# Substitutions in a minibinder against a Cryptobacteroides polymer-forming cytoskeletal protein

The target was a polymer-forming cytoskeletal protein from Cryptobacteroides.

Target sequence: MAKIEQAANVNLVSRISAGTYFKGEIVSPNDLRIDGKFDGSIISEGKVVIGESAEVNARIVCVNADVWGKTRGSFVVKDIMAIKSDCAVEGELKVRRLIVELGASFNGTCKMISEQEYDKAASEMVQSGEKPRAAAPQNPKKE

Starting minibinder: GLEEYIYELKDKNGYLYIKIKQLEEKIYKFNVRAKLKDRYYALILDYETGKPTLKEKTKEELEEQ

Modelled complex:
């Protein structure tokens, strides 16, 4: 009877706790919080929060993202992605609005997208294991 | 033409390096590193405005400084 501190706790649906390593694909209509190590794909119709202790290597599709932990990979975010202080993000972002707080490290690219572009980008990421294209048409800018 | 934004801030509380290079109309390459104490700035890039801006955080996030 004394085990009611977290009654009805479903961590796979709402949270992956620190110390857990999850490898695979999560598809959810709901918000997700990742505090552990994650490798694979996340497809959420809500907000994804990557906590301070998290280490995530993933392709992520969501409506909003808050990143507090170490993350590598690709994001397609319908609305706002916030990169919080003291975290590191590397990779390719496609978002409507990007907010990078001081203290964060971000090394990668960001494409600003509309809702129309979100639907396409999300679909493309879901359908294939996106691989960064080497020497794609990325010309350095010097103007 | 395509733009390049470079912010460098060094003071007694730390430093901030922000390099943002516009690759195409709505595509930017970021190199952002910062180690500032007691300062809360956010770099914002928005589809509507189309250019990066640097803004202080809200007073609520700074009220204990």
């Amino acid at each position: 009877m004394a085990k009611i501190e977290q009654a009805a706790n479903v961590n796979l649906v709402s949270r992956i706790s620190a110390g857990t390593y999850f490898k695979g694909e999560i598809v959810s209509p709901n918000d997700l919080r990742i505090d552990g190590k994650f490798d694979g794909s996340i497809i959420s119709e809500g907000k994804v929060v990557i906590g301070e202790s998290a280490e995530v290597n993933a392709r992520i599709v969501c409506v909003n993202a808050d990143v507090w932990g170490k993350t590598r990979g690709s994001f397609v975010v319908k609305d706002i992605m916030a990169i919080k202080s003291d975290c590191a993000v590397e990779g390719e972002l496609k978002v409507r609005r990007l907010i990078v707080e001081l203290g964060a490290s971000f090394n990668g690219t960001c494409k600003m997208i509309s809702e129309q572009e979100y639907d396409k980008a999300a679909s493309e990421m879901v359908q294939s294991g996106e691989k960064p294209r080497a020497a794609a048409p990325q010309n350095p800018k010097k103007e | 033409g395509l733009e390049e934004y470079i912010y460098e801030l060094k003071d007694k509380n730390g430093y901030l390096y922000i390099k943002i290079k516009q690759l195409e109309e709505k595509i930017y390459k970021f190199n952002v590193r910062a180690k500032l104490k007691d300062r809360y700035y956010a770099l914002i890039l928005d589809y509507e405005t189309g250019k990066p801006t640097l803004k202080e955080k809200t007073k609520e996030e700074l009220e204990e400084q």

Every structure and binding outcome described here came from structure prediction, and none was measured.

## The binder's third and fourth strands and their loops

The first candidate carried L23I+K26N+A42F+K57E. In the starting design, which served as the baseline, L23 on the binder's second strand grazed target T109, and loop residue K26 lay against target M112 and shared a backbone hydrogen bond with it. A42 on the fourth strand touched target E101, while loop residue K57 had no steady partner on the target.

The candidate underperformed in silico and was set aside. I23 still grazed T109, and N26 kept the backbone pairing with M112 but exchanged its packing for a further hydrogen bond to that residue's main chain. F42 reached target I99 as well as E101, and E57 placed a negative charge near the same glutamate. Charge repulsion and the lost packing were both plausible costs, although their effects could not be separated.

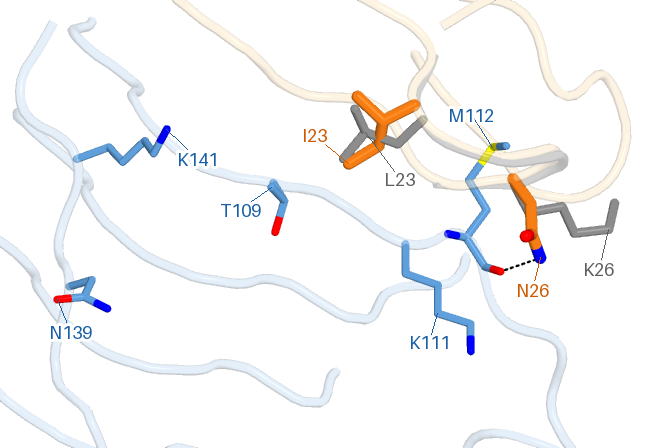
Binder substitutions K26N and L23I near target T109, K111 and M112, with old side chains in gray, new ones in orange and target residues in blue. The close-ups each come from a single predicted structure, whose polar contacts are dashed; the text goes by what most predictions agree on, which may be fewer bonds.

F30T altered the binder's third strand, where the phenylalanine ring rested against target L98, F106 and C110 and the backbone paired with target G108. The substitution was computed to be about neutral, so the baseline kept F30. T30 held the bond to G108 but packed only against F106, while binder L45 picked up contacts with L98 and C110. This repacking may have offset the loss of the ring, helped by the preference of β-branched threonine for an extended strand.

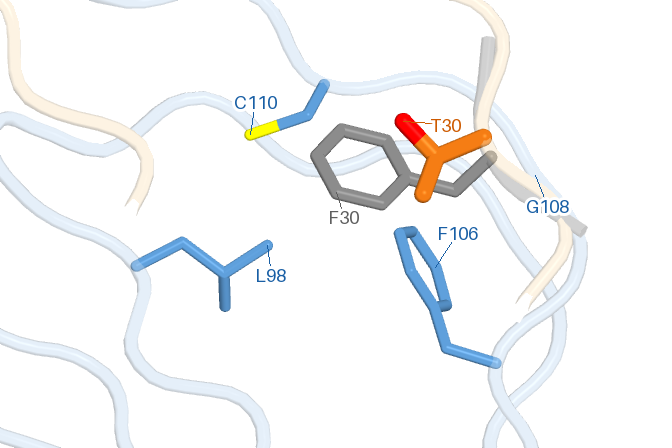
F30T on the binder, beside target L98, F106, G108 and C110.

The next candidate combined Y41I+A42E+L45K+E48D. On the binder's fourth strand, Y41 met target L102 through both backbone hydrogen bonding and packing, A42 touched target E101, and L45 paired with the backbone of target L98 while leaning on target M112. E48, in the following loop, only brushed target R96.

The combination was computed to be strongly unfavorable, and no reliable bound arrangement emerged. It may have suffered from a carboxylate beside target E101, a charged lysine in nonpolar surroundings, or the removal of the ring next to target L102. No one substitution could be blamed.

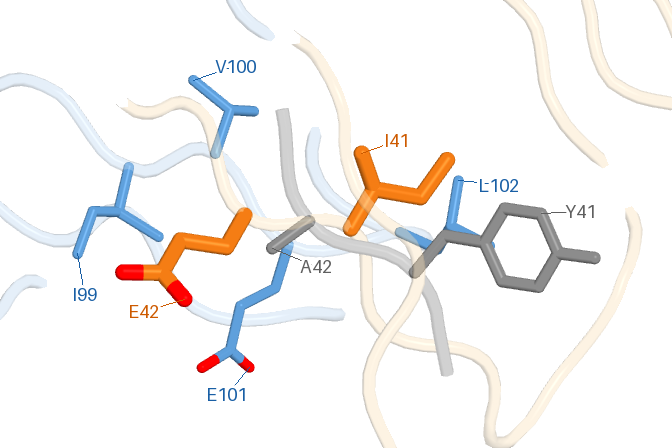
Y41I and A42E laid onto the baseline pose, with target I99, V100, E101 and L102.

F30N placed a small amide where the binder's ring had contacted target L98, F106 and C110. It underperformed by a wide margin in silico, and the binder could not be placed with confidence. Loss of the ring was an insufficient explanation, since threonine had been tolerated. Asparagine is a much poorer strand former, so it may have unsettled the stretch of backbone that paired with the target.

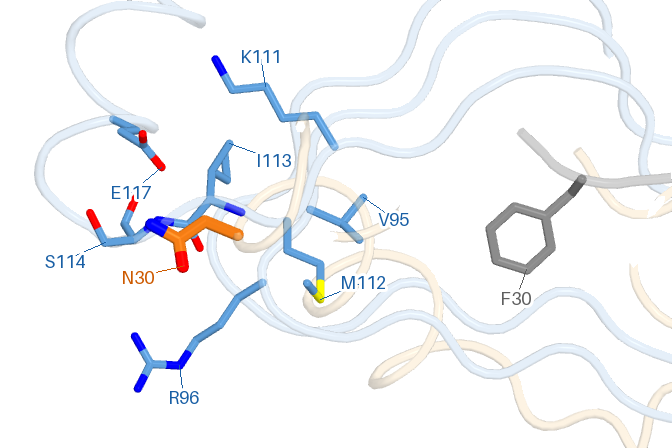
F30N superimposed on the baseline pose, in a view that includes target R96, K111, M112 and I113.

K26F changed the binder loop residue that packed against target M112 and bonded to its backbone. The substitution was computed to be highly unfavorable. The position of the binder became uncertain, leaving no contacts to explain the result. Although phenylalanine often packs well with methionine, a rigid, nonpolar ring may have fitted this loop less well than a flexible lysine.

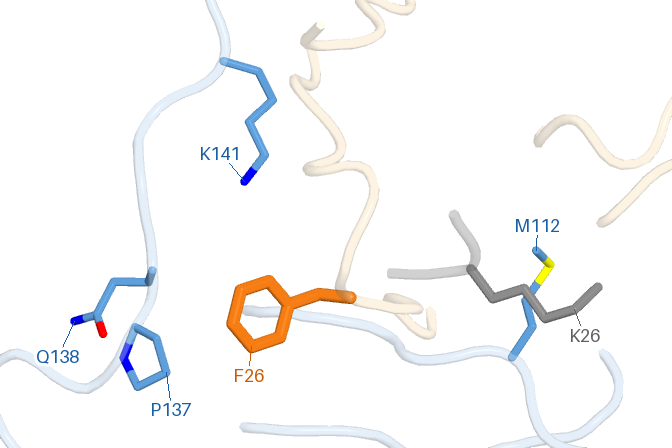
K26F laid onto the baseline pose, with target M112, P137, Q138 and K141.

L45Q replaced the fourth-strand leucine that paired with target L98 and touched target M112. This candidate also underperformed severely in silico and gave no dependable model of the complex. Glutamine is close to leucine in size but ends in a polar amide, which suggested that this part of the target called for a well-fitted hydrocarbon side chain.

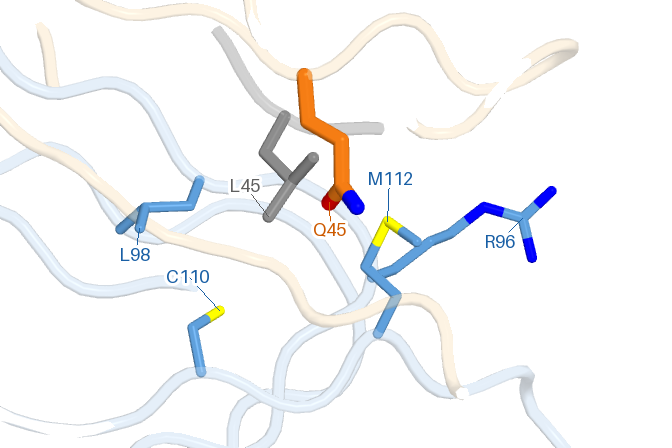
L45Q overlaid on the baseline pose, among target R96, L98, C110 and M112.

L16M+Q22E+F30N+L43W spanned three binder strands. On the second, L16 touched target L102 and Q22 made no lasting target contact. F30 on the third lay against target L98, F106 and C110, and L43 on the fourth paired with the backbone of target V100.

The set was computed to be strongly unfavorable, with no trustworthy placement of the binder. F30N had produced a similar result alone and could have accounted for this one, so little could be learned about its companions.

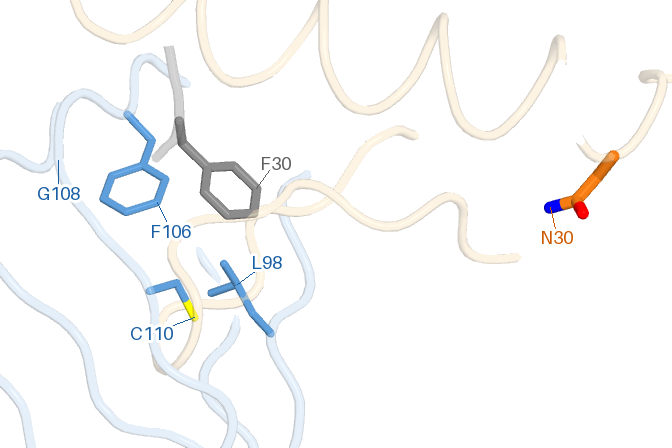
F30N from the combined candidate, laid onto the baseline pose with target L98, F106, G108 and C110.

F30L offered an aliphatic side chain in place of the ring that met target L98, F106 and C110. It greatly underperformed the baseline in silico, and again the bound arrangement was unresolved. Hydrophobicity alone therefore did not describe what binder position 30 needed. Phenylalanine and threonine both favor β-strands more than leucine or asparagine does, making strand preference and shape a more consistent, though unproven, explanation.

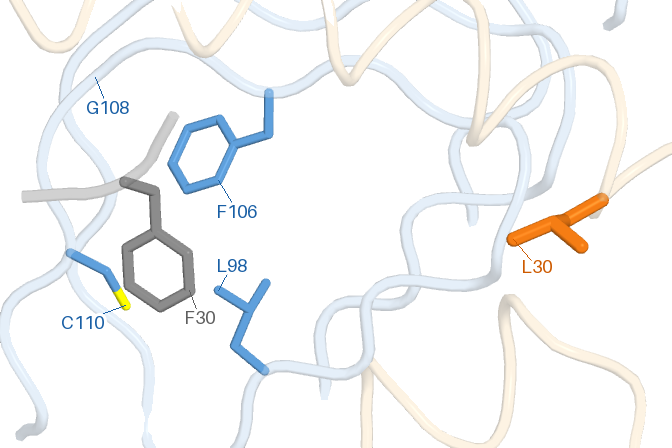
F30L superimposed on the baseline pose, beside target L98, F106, G108 and C110.

Y41F removed the hydroxyl from the binder tyrosine that lay against target L102 and paired with its backbone. The candidate performed on a par with the baseline in silico and was not carried forward. F41 preserved both interactions, implying that the ring and main chain did the work and the hydroxyl added little.

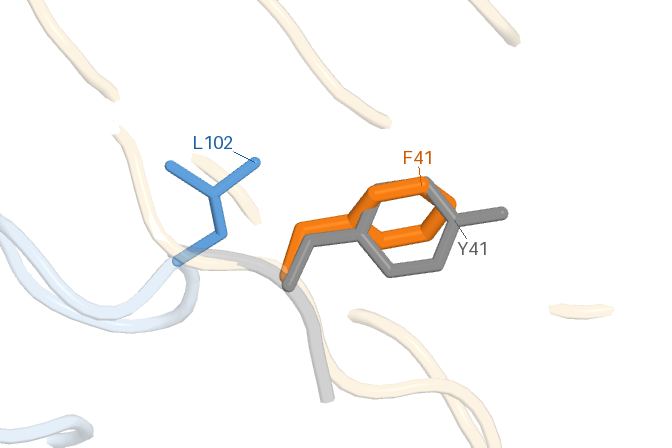
Y41F on the binder, next to target L102.

Another candidate joined L23P+E24A+L45F+Y47R. On the binder's second strand, L23 lightly touched target T109 and E24 had no persistent target contact. Binder L45 engaged target L98 and M112, while loop residue Y47 bonded to the backbone of target R96 and nestled against R96, M112, I113 and S114.

The combination was computed to be highly unfavorable and yielded no credible bound structure. Proline lacks a backbone amide hydrogen and could have disrupted its strand, F45 could have crowded its site, and R47 could have repelled target R96. The result did not distinguish among these possibilities, and the starting design remained the baseline.

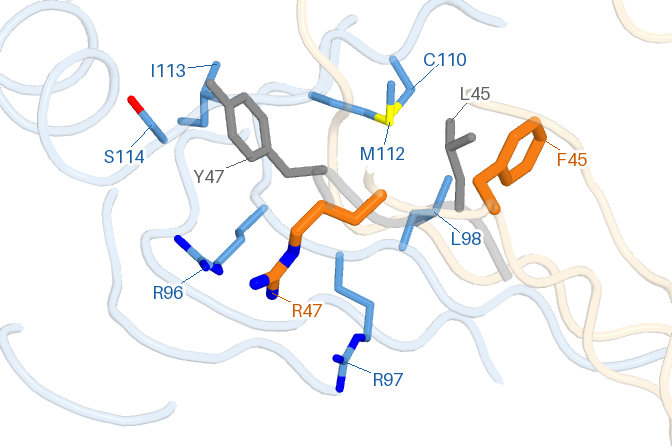
Y47R and L45F laid onto the baseline pose, with target R96, L98, M112, I113 and S114.

## The surface around target K111 and M112

I27E put an acidic side chain on the binder's third strand, where isoleucine had rested against target K111. The candidate outperformed the baseline in silico and replaced it, so E27 was carried forward. The glutamate still packed against K111. No salt bridge was evident, but a negative charge beside the lysine probably improved electrostatic complementarity while the methylene groups maintained the contact.

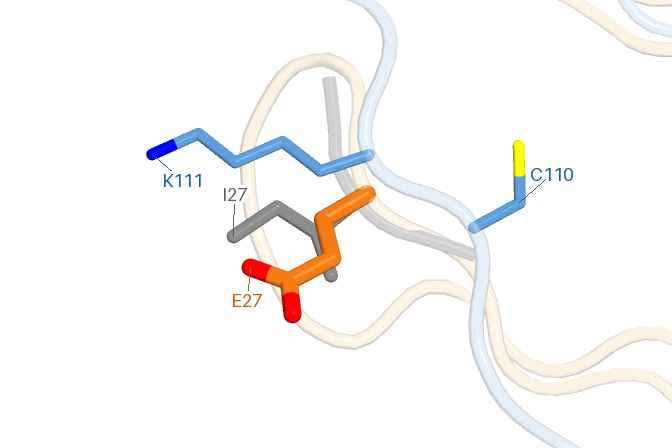
I27E on the binder, beside target C110 and K111.

On this new baseline, Y47F removed the hydroxyl from the loop tyrosine that touched target R96, M112, I113 and S114. The change was computed to be roughly neutral, and Y47 was retained. F47 no longer packed against R96 but kept the backbone bond to it and the other contacts. As at binder position 41, the ring appeared to matter more than its hydroxyl.

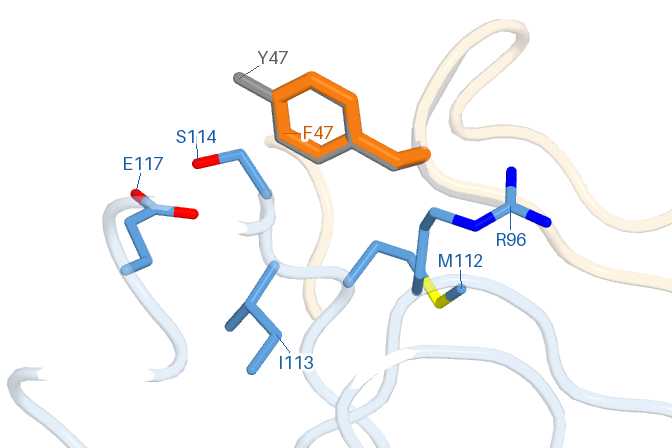
Y47F on the binder, with target R96, M112, I113 and S114.

## The surface from target I99 to G108

V32A shortened a third-strand binder residue whose backbone paired with target F106. The substitution was computed to be unfavorable. A32 made the same hydrogen bond, so the contacts did not explain the decline. Alanine is a weaker strand former than valine and buries less surface, and either property might have left the pairing less well supported.

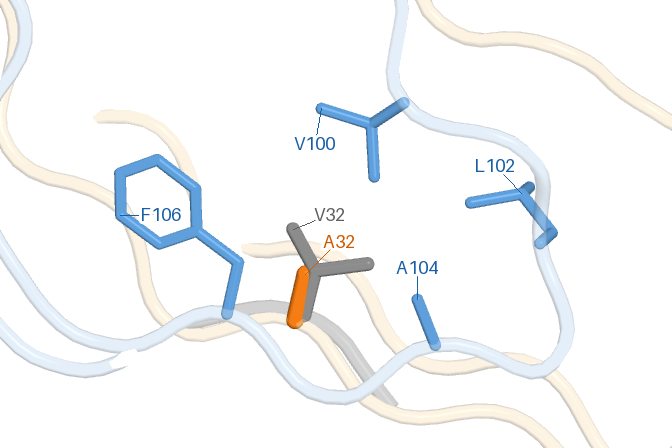
V32A on the binder, near target V100, L102, A104 and F106.

L43Y introduced a ring at the fourth-strand position that hydrogen-bonded to the main chain of target V100. The candidate underperformed in silico, and the baseline kept L43. The backbone bond survived with Y43, leaving no obvious cause at the interface. The larger, more polar side chain may have fitted less comfortably among its neighbors.

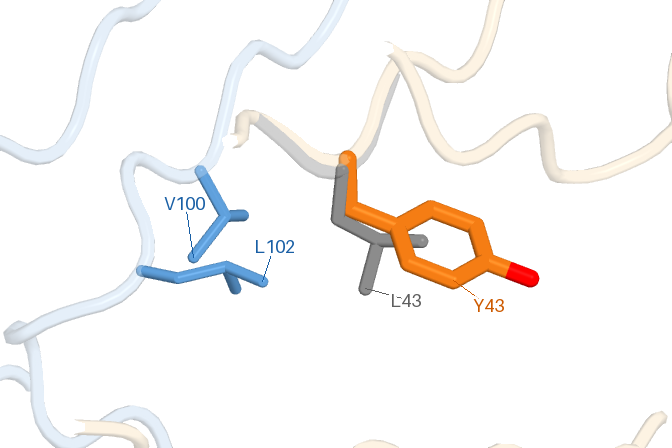
L43Y on the binder, near target V100 and L102.

L16F enlarged the second-strand binder residue that touched target L102. It was computed to be favorable and joined E27 in the baseline. F16 stayed against L102, and the contact changes appeared elsewhere. Binder Y28 gained packing with target M112, binder F30 reached target V100, and binder N31 traded a hydrogen bond to target N107 for one to the backbone of target F106. The bulkier ring may have adjusted how the whole sheet sat on the target.

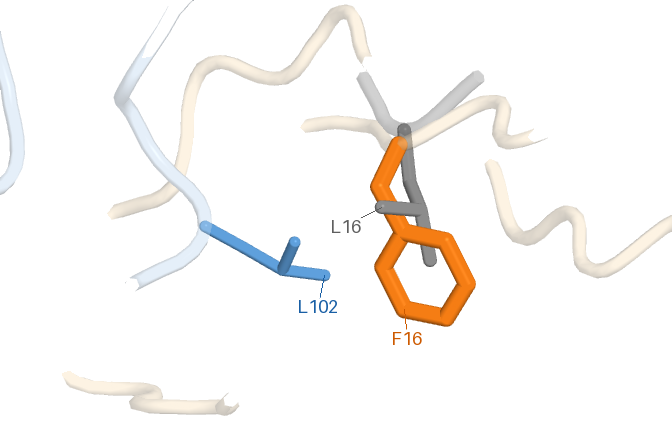
L16F on the binder, beside target L102.

N31D then converted the third-strand amide that bonded to the backbone of target F106 into a carboxylate. The candidate underperformed in silico and was dropped. D31 only skimmed target F106 and N107. Binder F30 also lost its contact with target V100, binder L45 its contact with target C110, and binder D46 its salt bridge with target R96. A charged aspartate side chain cannot donate a hydrogen bond, which probably explained the local loss and may have loosened the wider fit.

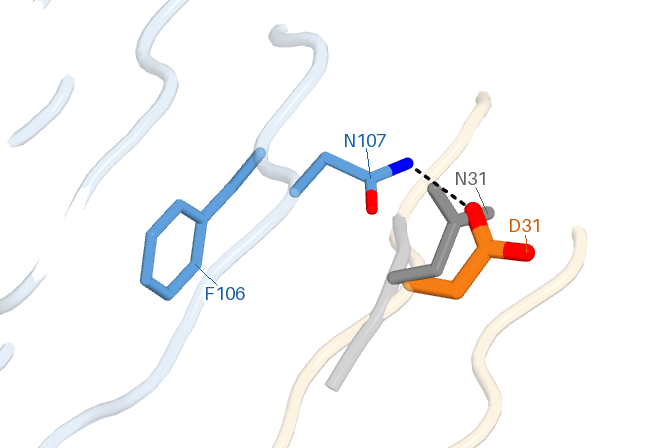
N31D on the binder, with target F106 and N107.

Y15W+F30I+A42L+E64N was built on the same baseline. Binder Y15, on the second strand, and E64, in the helix, had no stable target contacts. F30 lay against target L98, V100, F106 and C110, while A42 by now made only glancing contact with target I99, V100 and E101.

The candidate outperformed the baseline in silico, and all four substitutions were kept. I30 preserved the backbone bond to target G108 and packed only against F106, L42 settled against I99 and E101, and W15 and N64 still had no steady target partners. Binder L45 shifted its packing from target C110 to L98. Binder N31 lost its bond to target F106, and binder L62 lost contact with target E101.

Isoleucine is β-branched like threonine, in keeping with the strand preference inferred at position 30, and L42 plausibly added useful nonpolar contact. Neither was tested alone, so the gain belonged to the set.

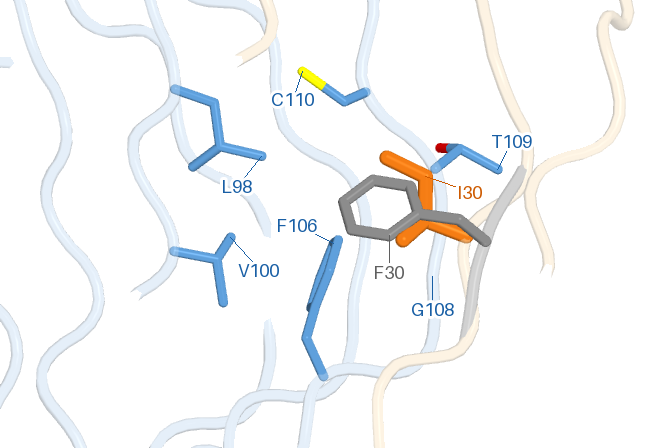
F30I on the binder, with target L98, V100, F106, G108 and C110.

## The interface as a whole

The best design carried Y15W+L16F+I27E+F30I+A42L+E64N. It far outperformed the starting design in silico, and its interface was predicted with confidence.

Final sequence: GLEEYIYELKDKNGWFYIKIKQLEEKEYKINVRAKLKDRYYLLILDYETGKPTLKEKTKEELENQ

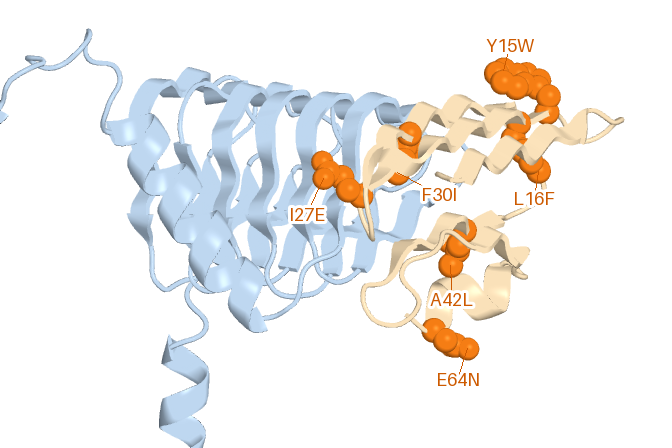
The final complex, with the target in pale blue, the binder in pale orange and side chains that differ from the start as orange spheres.

The predictions favored a binder that paired its backbone with two stretches of the target. Binder residues 26, 28, 30 and 32 bonded to target M112, C110, G108 and F106, while binder residues 41, 43, 45 and 47 bonded to target L102, V100, L98 and R96.

On this framework, the preferred binder side chains were phenylalanine at 16, valine at 32 and leucine at 43 and 45, with either tyrosine or phenylalanine at 41 and 47. Position 30 accepted the strand formers phenylalanine and threonine, and isoleucine there accompanied leucine at 42 in the best combination. Binder F16, I18, A34, L36, Y41 and L54 formed a largely nonpolar cluster around target L102. Acidic residues suited the target's basic ones, with binder E27 beside K111 and binder D46 bridging to R96 and R97.

Among single substitutions in the binder, the predictions weighed most heavily against phenylalanine at 26, asparagine or leucine at 30, and glutamine at 45. They also disfavored aspartate at 31, alanine at 32 and tyrosine at 43. Proline within a strand and like charges near target E101 or R96 appeared only in unfavorable combinations, so the case for avoiding them was chemically reasonable but less certain.